# A nanobody against a bacterial HIT domain-containing protein

The target was a bacterial HIT domain-containing protein: MKDNNCIFCKIANGEIPSSTLYEDDDFRVILDISPASKGHALILPKEHYNNIGVVPNTLSCRIPELAAKIGIASQKALGASGYNILVNTGESAGQTVFHCHIHIIPRYDNEKGILTWSLSEKAKENLENTLNSMKEALVNE

The starting binder was a 115-residue nanobody: QLQLVESGGGLVQAGGSMRLSCAASRNTGYFEMGWHRQAPGKQRELVAKIIFLFIEYADSVKGRFTISRDNTKNTVYLQMNSLKVEDTAVYYCAAYDYSRDREYWGQGTQVTVSS

Computed backbone of the complex, before any changes:
């Protein structure tokens, strides 16, 4: 389902011009205009889904293979030594456009890491309770 | 919240050039960004807009004005060349967030073109 007031719907379906790397009936892959690194790309589903969690399995299962193909292309074409595949879900995780999009961010040897995390001592508290709560949520689909 | 702050306006001779800046408080790369203007006693009108890679200009400014952006500075620019007295107006930066259906405006900056 397309959303006419969604900028990524418009880009994915060609209503707004983009730097398109790949396109099929279900996806468009573009270069980001605010790249974190050279070759930073976005996979856009052509149908509107707010985030990855609501993408049908028939589509979401194809995303990792497509993302890897784009990442490998950045290694071959741009000399990237690796790449991040990142999906931000929700504002607290950095999602700013509520149309599902998958980042492929090429990395280069002369860069400092931009996708790292600090350990949280608070998050380690009551680890067994966290485990049990999450296991319970997974059972109660 | 998004805040937009315009700068760069002032007095300029006809035929001259001026560059306006609109600094955003956060990344707006996926917003519709634009410049509008309002001359005394007239309706506010679109001057230029930029939506991702799409750019559109009002007919009256085509070939003279150029909109651009620097996403590393969260800033949108309006380069105004070959200025005419009829370009005299308050220029407003505007942003539209498609995801939240929210419109944001700056306070405006005066551009005065003298003959």
């Amino acid at each position: 389902m397309k959303d006419n007031n969604c900028i990524f719907c418009k880009i994915a379906n060609g209503e707004i011009p983009s730097s398109t790397l790949y396109e099929d009936d279900d996806f468009r892959v573009i270069l980001d205009i605010s790249p974190a690194s050279k070759g930073h790309a976005l996979i856009l589903p052509k149908e509107h889904y707010n985030n990855i969690g609501v993408v049908p399995n028939t589509l979401s299962c194809r995303i990792p293979e497509l993302a890897a193909k784009i990442g490998i292309a950045s290694q071959k074409a741009l000399g990237a030594s690796g790449y991040n595949i990142l999906v931000n879900t929700g504002e607290s995780a950095g999602q700013t456009v509520f149309h599902c999009h998958i980042h492929i961010i090429p990395r280069y040897d002369n860069e400092k890491g931009i996708l790292t995390w600090s350990l949280s001592e608070k998050a380690k508290e009551n680890l067994e309770n966290t485990l049990n709560s999450m296991k319970e949520a997974l059972v109660n689909e | 919240q998004l805040q937009l702050v315009e700068s760069g306006g002032g007095l300029v001779q006809a035929g001259g050039s001026m560059r306006l800046s609109c600094a955003a408080s956060r990344n707006t790369g996926y917003f519709e960004m634009g410049w509008h203007r309002q001359a005394p006693g007239k309706q506010r009108e679109l001057v230029a807009k930029i939506i991702f890679l799409f750019i559109e200009y009002a007919d009256s400014v085509k070939g003279r004005f150029t909109i651009s952006r620097d996403n590393t500075k969260n800033t949108v620019y309006l380069q105004m060349n070959s200025l005419k007295v009829e370009d005299t107006a308050v220029y407003y930066c505007a942003a539209y967030d498609y995801s939240r259906d929210r419109e944001y405006w700056g306070q405006g900056t005066q551009v005065t073109v003298s003959s």

The site combined hydrophobic target residues, including Ile7, Phe8, Ile11, Ile16, Ile33, Val97 and Phe98, with polar ones such as Asn5, Asp32, Ser34 and Glu91. The binder's CDR1 lay near Phe8 and Asp32, CDR2 covered the surface around Ile16 and Ile33, and CDR3 reached Asn5, Glu91 and Phe98. Numbering is sequential along each chain and follows no antibody scheme. All structures and binding outcomes here were computed, and none was measured.

## Contacts across the three loops

The first variant changed asparagine 27 to tyrosine and was predicted to underperform the starting design. In CDR1, Asn27 had only grazed target Ser34. The variant could not be placed reliably on the target, so the contacts left the loss unexplained.

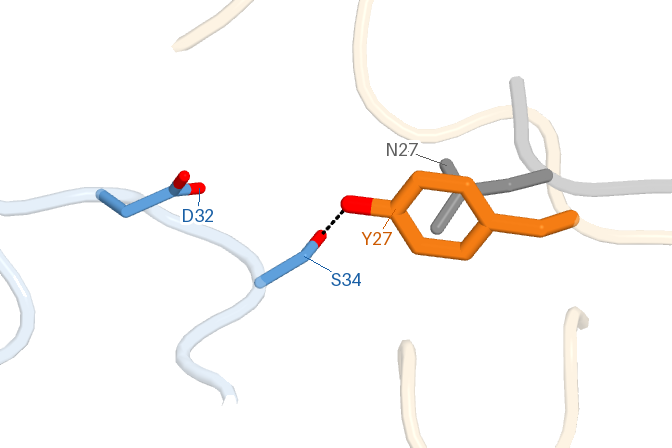
Asparagine 27 to tyrosine, with the old side chain in gray, the new one in orange, and target Asp32 and Ser34 in blue. Throughout, dashed lines are the polar contacts of just the one model drawn; the text goes by what most predictions agree on, which may be fewer bonds.

The binder bearing tyrosine 30 to asparagine and arginine 100 to asparagine was predicted to engage far less tightly than the start. Tyr30 had rested against target Phe8 and Val97 and hydrogen-bonded to Asp32. Arg100, in CDR3, had formed a salt bridge with target Glu91 and leaned on Phe98. No dependable pose emerged, and the two effects could not be separated.

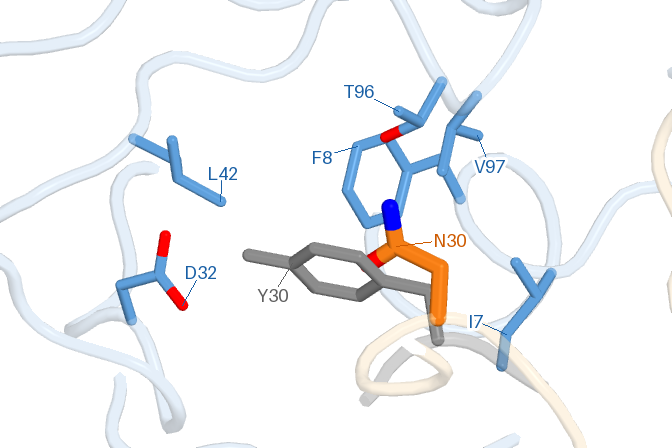
Tyrosine 30 to asparagine, overlaid on the earlier pose, near target Phe8, Asp32 and Val97.

Introduced into CDR2, isoleucine 51 to leucine severely compromised predicted affinity. Ile51 had made only glancing contact with target Ile7 and Ile16, and the variant had no convincing placement. Perhaps the beta-branched side chain supported the loop's shape, but the contacts alone did not explain so large a drop.

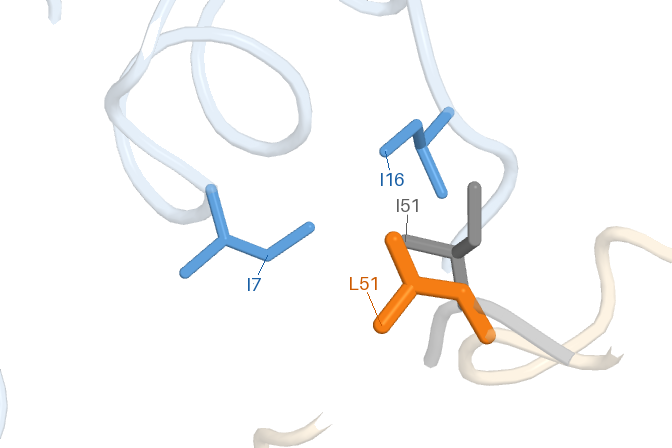
Isoleucine 51 to leucine beside target Ile7 and Ile16.

For phenylalanine 52 to isoleucine, the prediction was far worse than for the start. This CDR2 ring had nestled among target Ile11, Ile16, Ser18, Ile30 and Ile33. The variant gave no trustworthy pose, plausibly because a shorter, branched side chain could not span that largely hydrophobic patch.

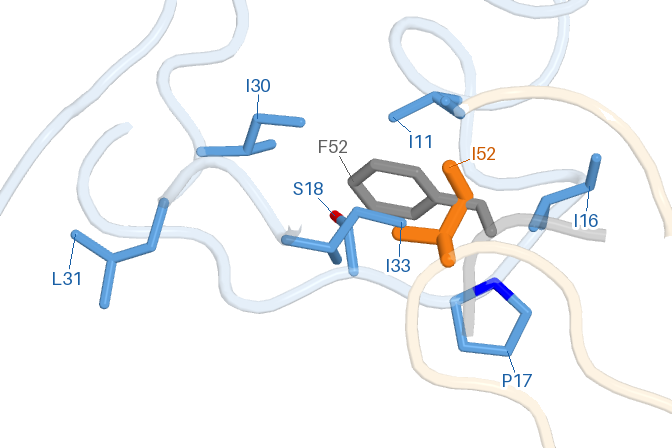
Phenylalanine 52 to isoleucine among target Ile11, Ile16, Ser18, Ile30 and Ile33.

The arginine 100 to isoleucine variant was computed to bind far less tightly than the start. Its position on the target was uncertain. Isoleucine offers neither charge nor a side-chain hydrogen bond, so losing the link to target Glu91 was a likely cause.

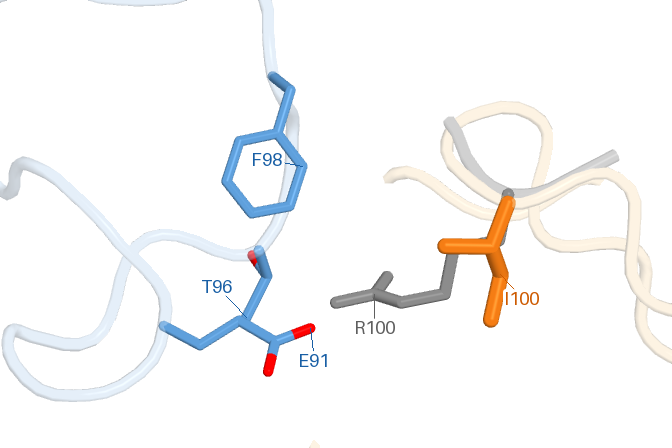
Arginine 100 to isoleucine near target Glu91, Thr96 and Phe98.

## Around target Pro17, Ile33 and Asn5

The predicted outcome for phenylalanine 54 to leucine was a gain over the start. In CDR2, Phe54 had lain against target Pro17, whereas Leu54 reached both Pro17 and Ile16. Leucine may have fitted this nonpolar surface more comfortably, although the Ile16 contact did not persist in later models. This became the best design so far.

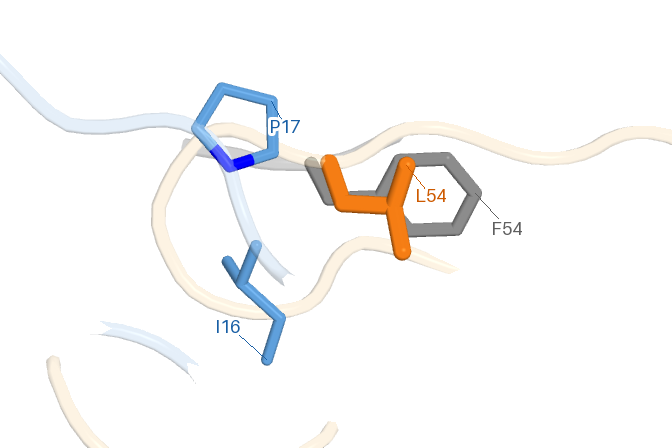
Phenylalanine 54 to leucine beside target Ile16 and Pro17.

With glycine 29 changed to alanine, the binder was predicted to outperform the best design so far. Gly29 had scarcely met target Ile33 and Ser34, and the added methyl group settled against Ile33. Binder Tyr30 also gained contact with target Ile7, and binder Ser99 a hydrogen bond to the backbone of target Phe98. Alanine may have both filled a small gap and steadied CDR1. It was carried forward with Leu54.

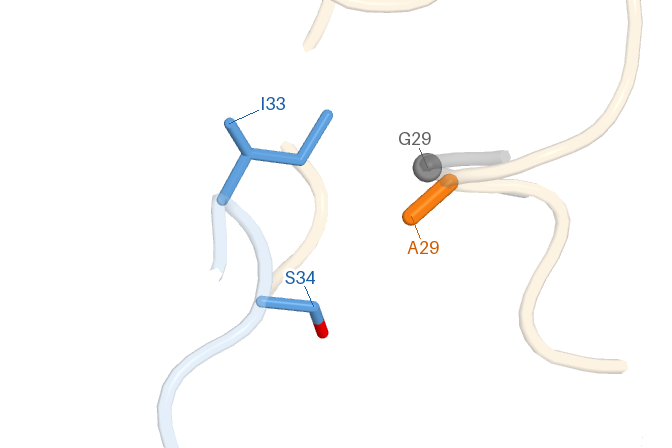
Glycine 29 to alanine beside target Ile33 and Ser34.

Introduced into CDR3, tyrosine 96 to threonine left predicted affinity about the same. The hydrogen bond to target Asn5 disappeared, Thr96 found no lasting partner, and binder Tyr30 lost touch with target Ile7. Those contacts apparently mattered little here. Tyr96 was retained.

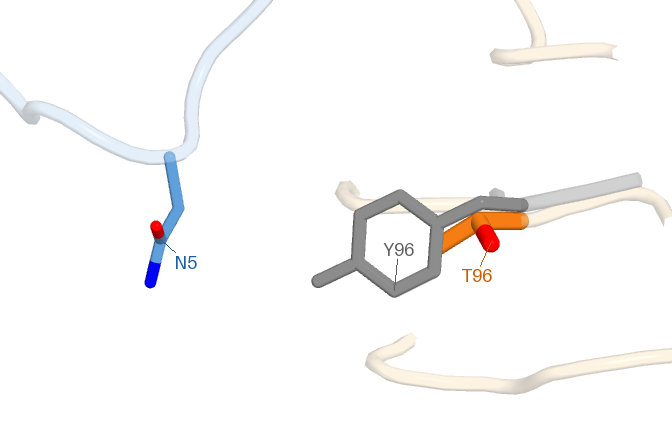
Tyrosine 96 to threonine near target Asn5.

## The hydrophobic surface under CDR1 and CDR2

For phenylalanine 52 to methionine, the computed result was far worse than for the best design so far. Methionine still touched target Ile11, Ile16 and Ile33 but gave up Pro17, Ser18 and Ile30. Binder Tyr30 traded target Ile7 for Ile33, and binder Leu54 lost target Pro17. As with isoleucine, hydrophobicity seemed insufficient without the broad, flat ring.

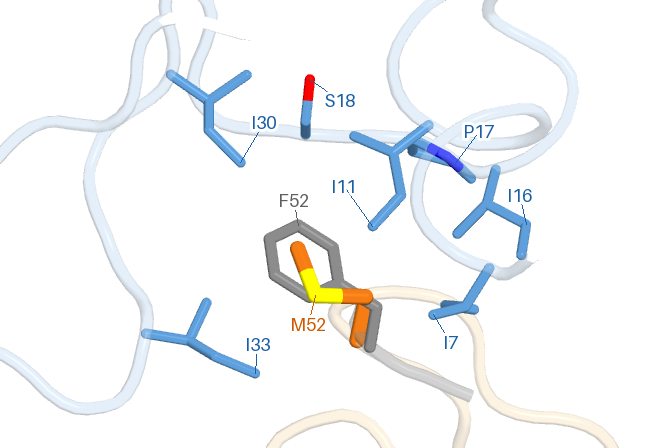
Phenylalanine 52 to methionine among target Ile11, Ile16, Pro17, Ser18, Ile30 and Ile33.

The alanine 29 to phenylalanine variant was expected to bind less tightly. The ring lay against target Ser34 instead of Ile33. Binder Asn27 lost its hydrogen bond to Ser34, while framework Asn71 switched its own from the Ile33 backbone to Ser34. Binder Ser99 also lost its bond to the target Phe98 backbone. The ring was probably too bulky for the space the methyl had occupied.

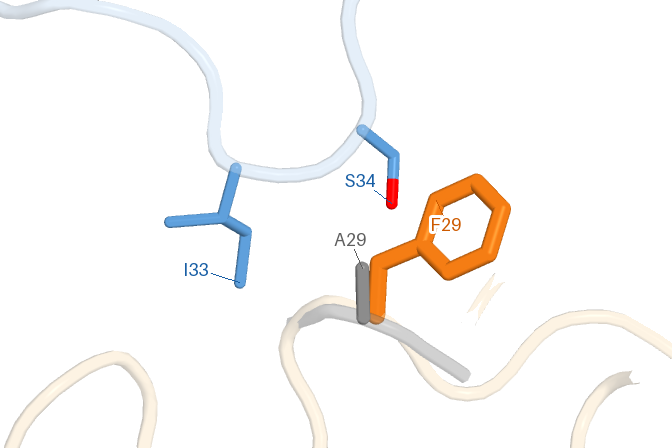
Alanine 29 to phenylalanine beside target Ile33 and Ser34.

The modelled outcome for tyrosine 30 to methionine was a large loss. Met30 kept the nonpolar contacts with target Ile7, Phe8 and Val97 but neither touched nor hydrogen-bonded to Asp32. Binder Ser99 and Arg100 also lost interactions with target Phe98. Tyrosine likely suited this spot because its ring covered hydrophobic surface while presenting a hydroxyl to the acid.

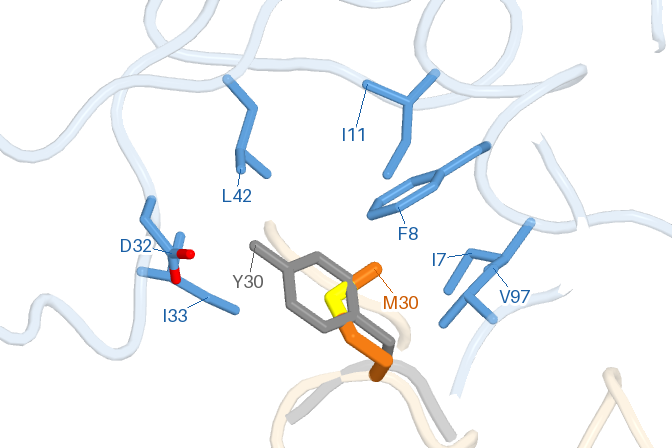
Tyrosine 30 to methionine among target Ile7, Phe8, Asp32 and Val97.

## The target's Phe98 loop and the rest of the site

With serine 99 changed to phenylalanine, the binder was predicted to fall short of the best design so far. This CDR3 residue still touched target Phe98 but no longer hydrogen-bonded to its backbone. Binder Tyr30, Tyr96 and Arg100 lost contacts with target Val97, Asn5 and Phe98, respectively, suggesting that the ring displaced its neighbours.

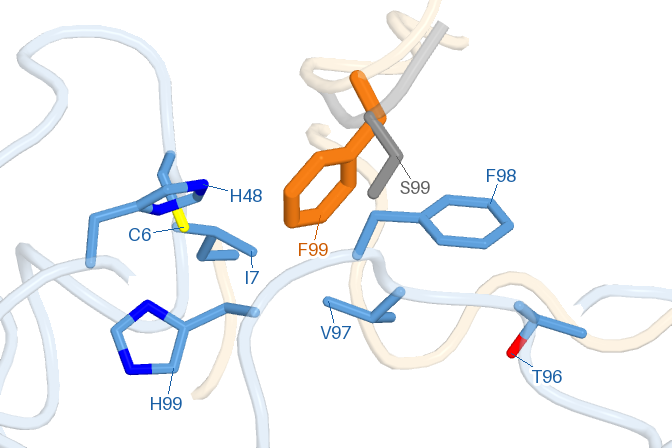
Serine 99 to phenylalanine near target Thr96, Val97, Phe98 and His99.

The binder bearing leucine 54 to tyrosine was computed to engage about as tightly as the best design so far. Leu54 had rested on target Pro17, while Tyr54 only skimmed Ile16 and Pro17. Ring size alone therefore could not explain phenylalanine's poorer showing here, and the contacts did not settle the matter. Leu54 stayed.

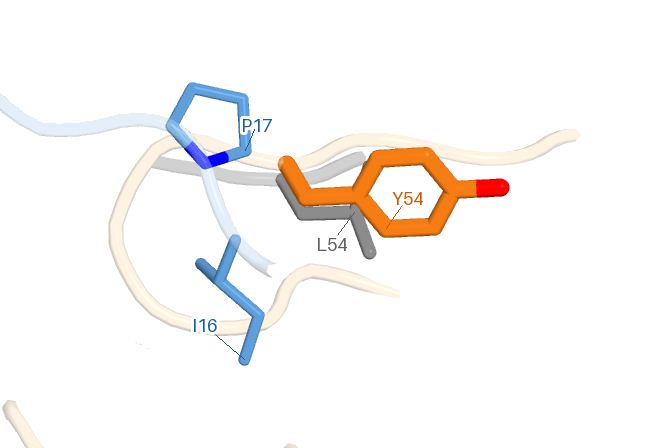
Leucine 54 to tyrosine beside target Ile16 and Pro17.

Introduced together, tyrosine 30 to arginine and arginine 100 to glutamine sharply reduced predicted affinity. The pair removed both the aromatic partner of target Asp32 and the positive charge facing target Glu91. Without a credible pose, the loss could not be apportioned between them.

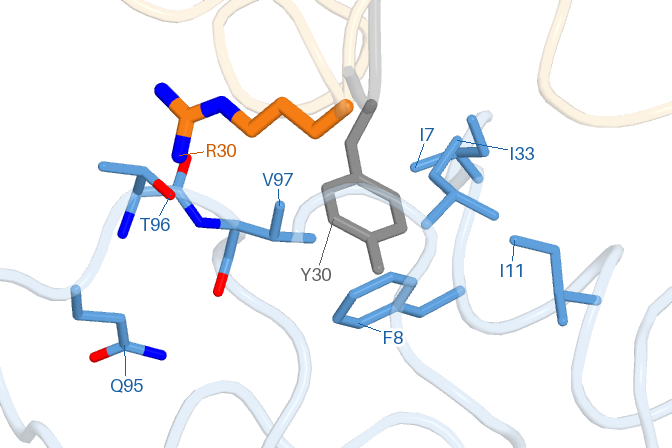
Tyrosine 30 to arginine, overlaid on the earlier pose, near target Ile7, Phe8 and Val97.

For tyrosine 98 to phenylalanine with arginine 100 to tyrosine, the prediction was better than for the best design so far. Binder Phe98 kept the contacts with target Asn5 and Ile7 without the hydroxyl. Tyr100 replaced the salt bridge to target Glu91 with a hydrogen bond and still lay against target Phe98. Hydrogen bonds from binder positions 100 and 99 to the target backbone, at Thr96 and Phe98 respectively, were lost. A polar-tipped ring may suit an acid beside an aromatic residue, but neither edit was tested alone. Both were carried forward.

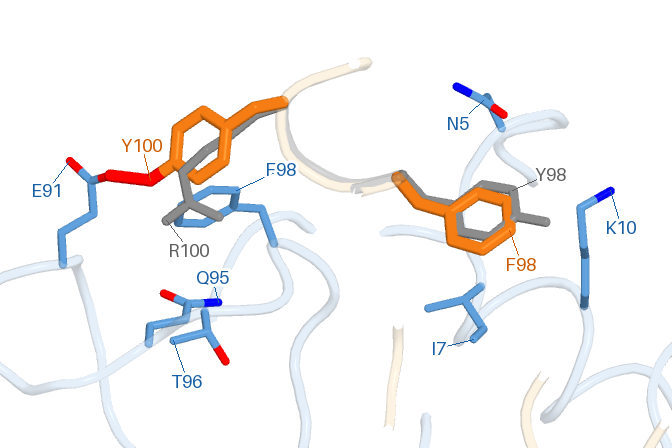
Tyrosine 98 to phenylalanine and arginine 100 to tyrosine, with target Asn5, Ile7, Glu91 and Phe98.

The serine 99 to lysine variant was predicted to bind far less tightly than this new best design. Ser99 had touched target Phe98 and hydrogen-bonded to the Thr96 backbone. Lysine reached target Glu91, Thr96 and Phe98 and bonded to the Gln95 backbone instead, but binder Tyr100 came away from target Phe98. Like phenylalanine here, it seemed to crowd out the next residue.

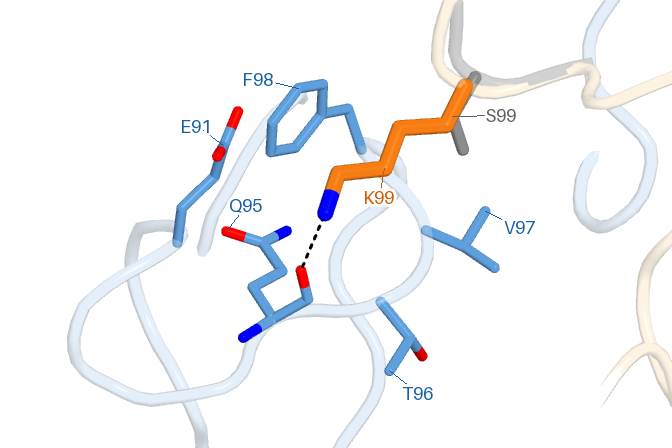
Serine 99 to lysine near target Glu91, Gln95, Thr96 and Phe98.

The computed outcome for alanine 29 to leucine with phenylalanine 52 to leucine was a large loss. Leu29 touched target Ser34 as well as Ile33, while binder Asn27 and Asn71 lost their hydrogen bonds to those residues. Leu52 kept target Ile11 and Ile33 and added Ile7, but abandoned Ile16, Ser18 and Ile30. Both changes echoed earlier losses, and either could have contributed.

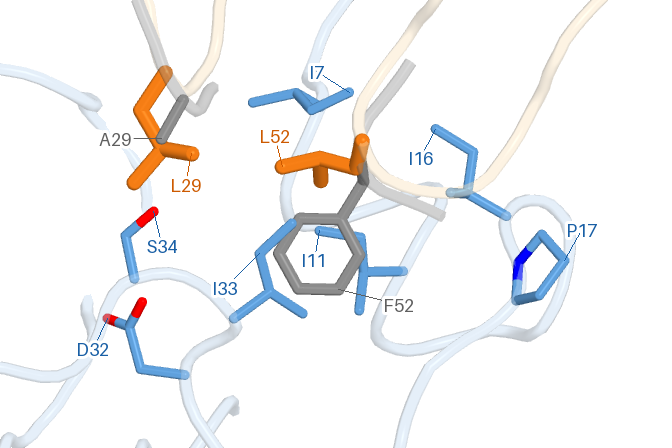
Alanine 29 to leucine and phenylalanine 52 to leucine, with target Ile7, Ile11, Ile16, Ile33 and Ser34.

## The whole interface

The best design overall carried Ala29, Leu54, Phe98 and Tyr100: QLQLVESGGGLVQAGGSMRLSCAASRNTAYFEMGWHRQAPGKQRELVAKIIFLLIEYADSVKGRFTISRDNTKNTVYLQMNSLKVEDTAVYYCAAYDFSYDREYWGQGTQVTVSS

It was predicted to bind far better than the start, with moderate confidence in the modelled interface.

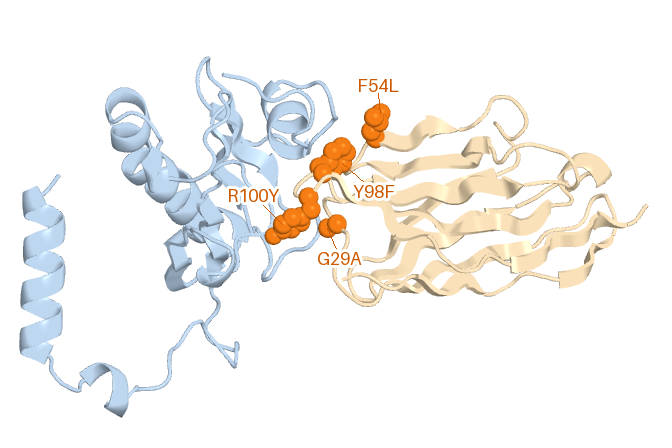
The final complex, with the target in pale blue, the binder in pale orange and the side chains that differ from the start as orange spheres.

The predictions favored two aromatic anchors on the binder: Phe52 across the target's isoleucine-rich patch, and Tyr30 covering target Phe8 and Val97 while bonding to Asp32. At binder position 100 they favored a side chain able to bond to target Glu91 and lie against target Phe98, with tyrosine doing best when paired with phenylalanine at binder position 98.

Around these anchors, they preferred small residues in the binder, alanine at 29 and serine at 99, along with the existing Asn27 and Ile51. Position 54 accepted leucine or tyrosine, and 96 accepted tyrosine or threonine. The changes to avoid, by these predictions, were bulk at 27, 29 or 99, leucine at 51, loss of the ring at 30 or 52, and a purely aliphatic side chain such as isoleucine facing target Glu91.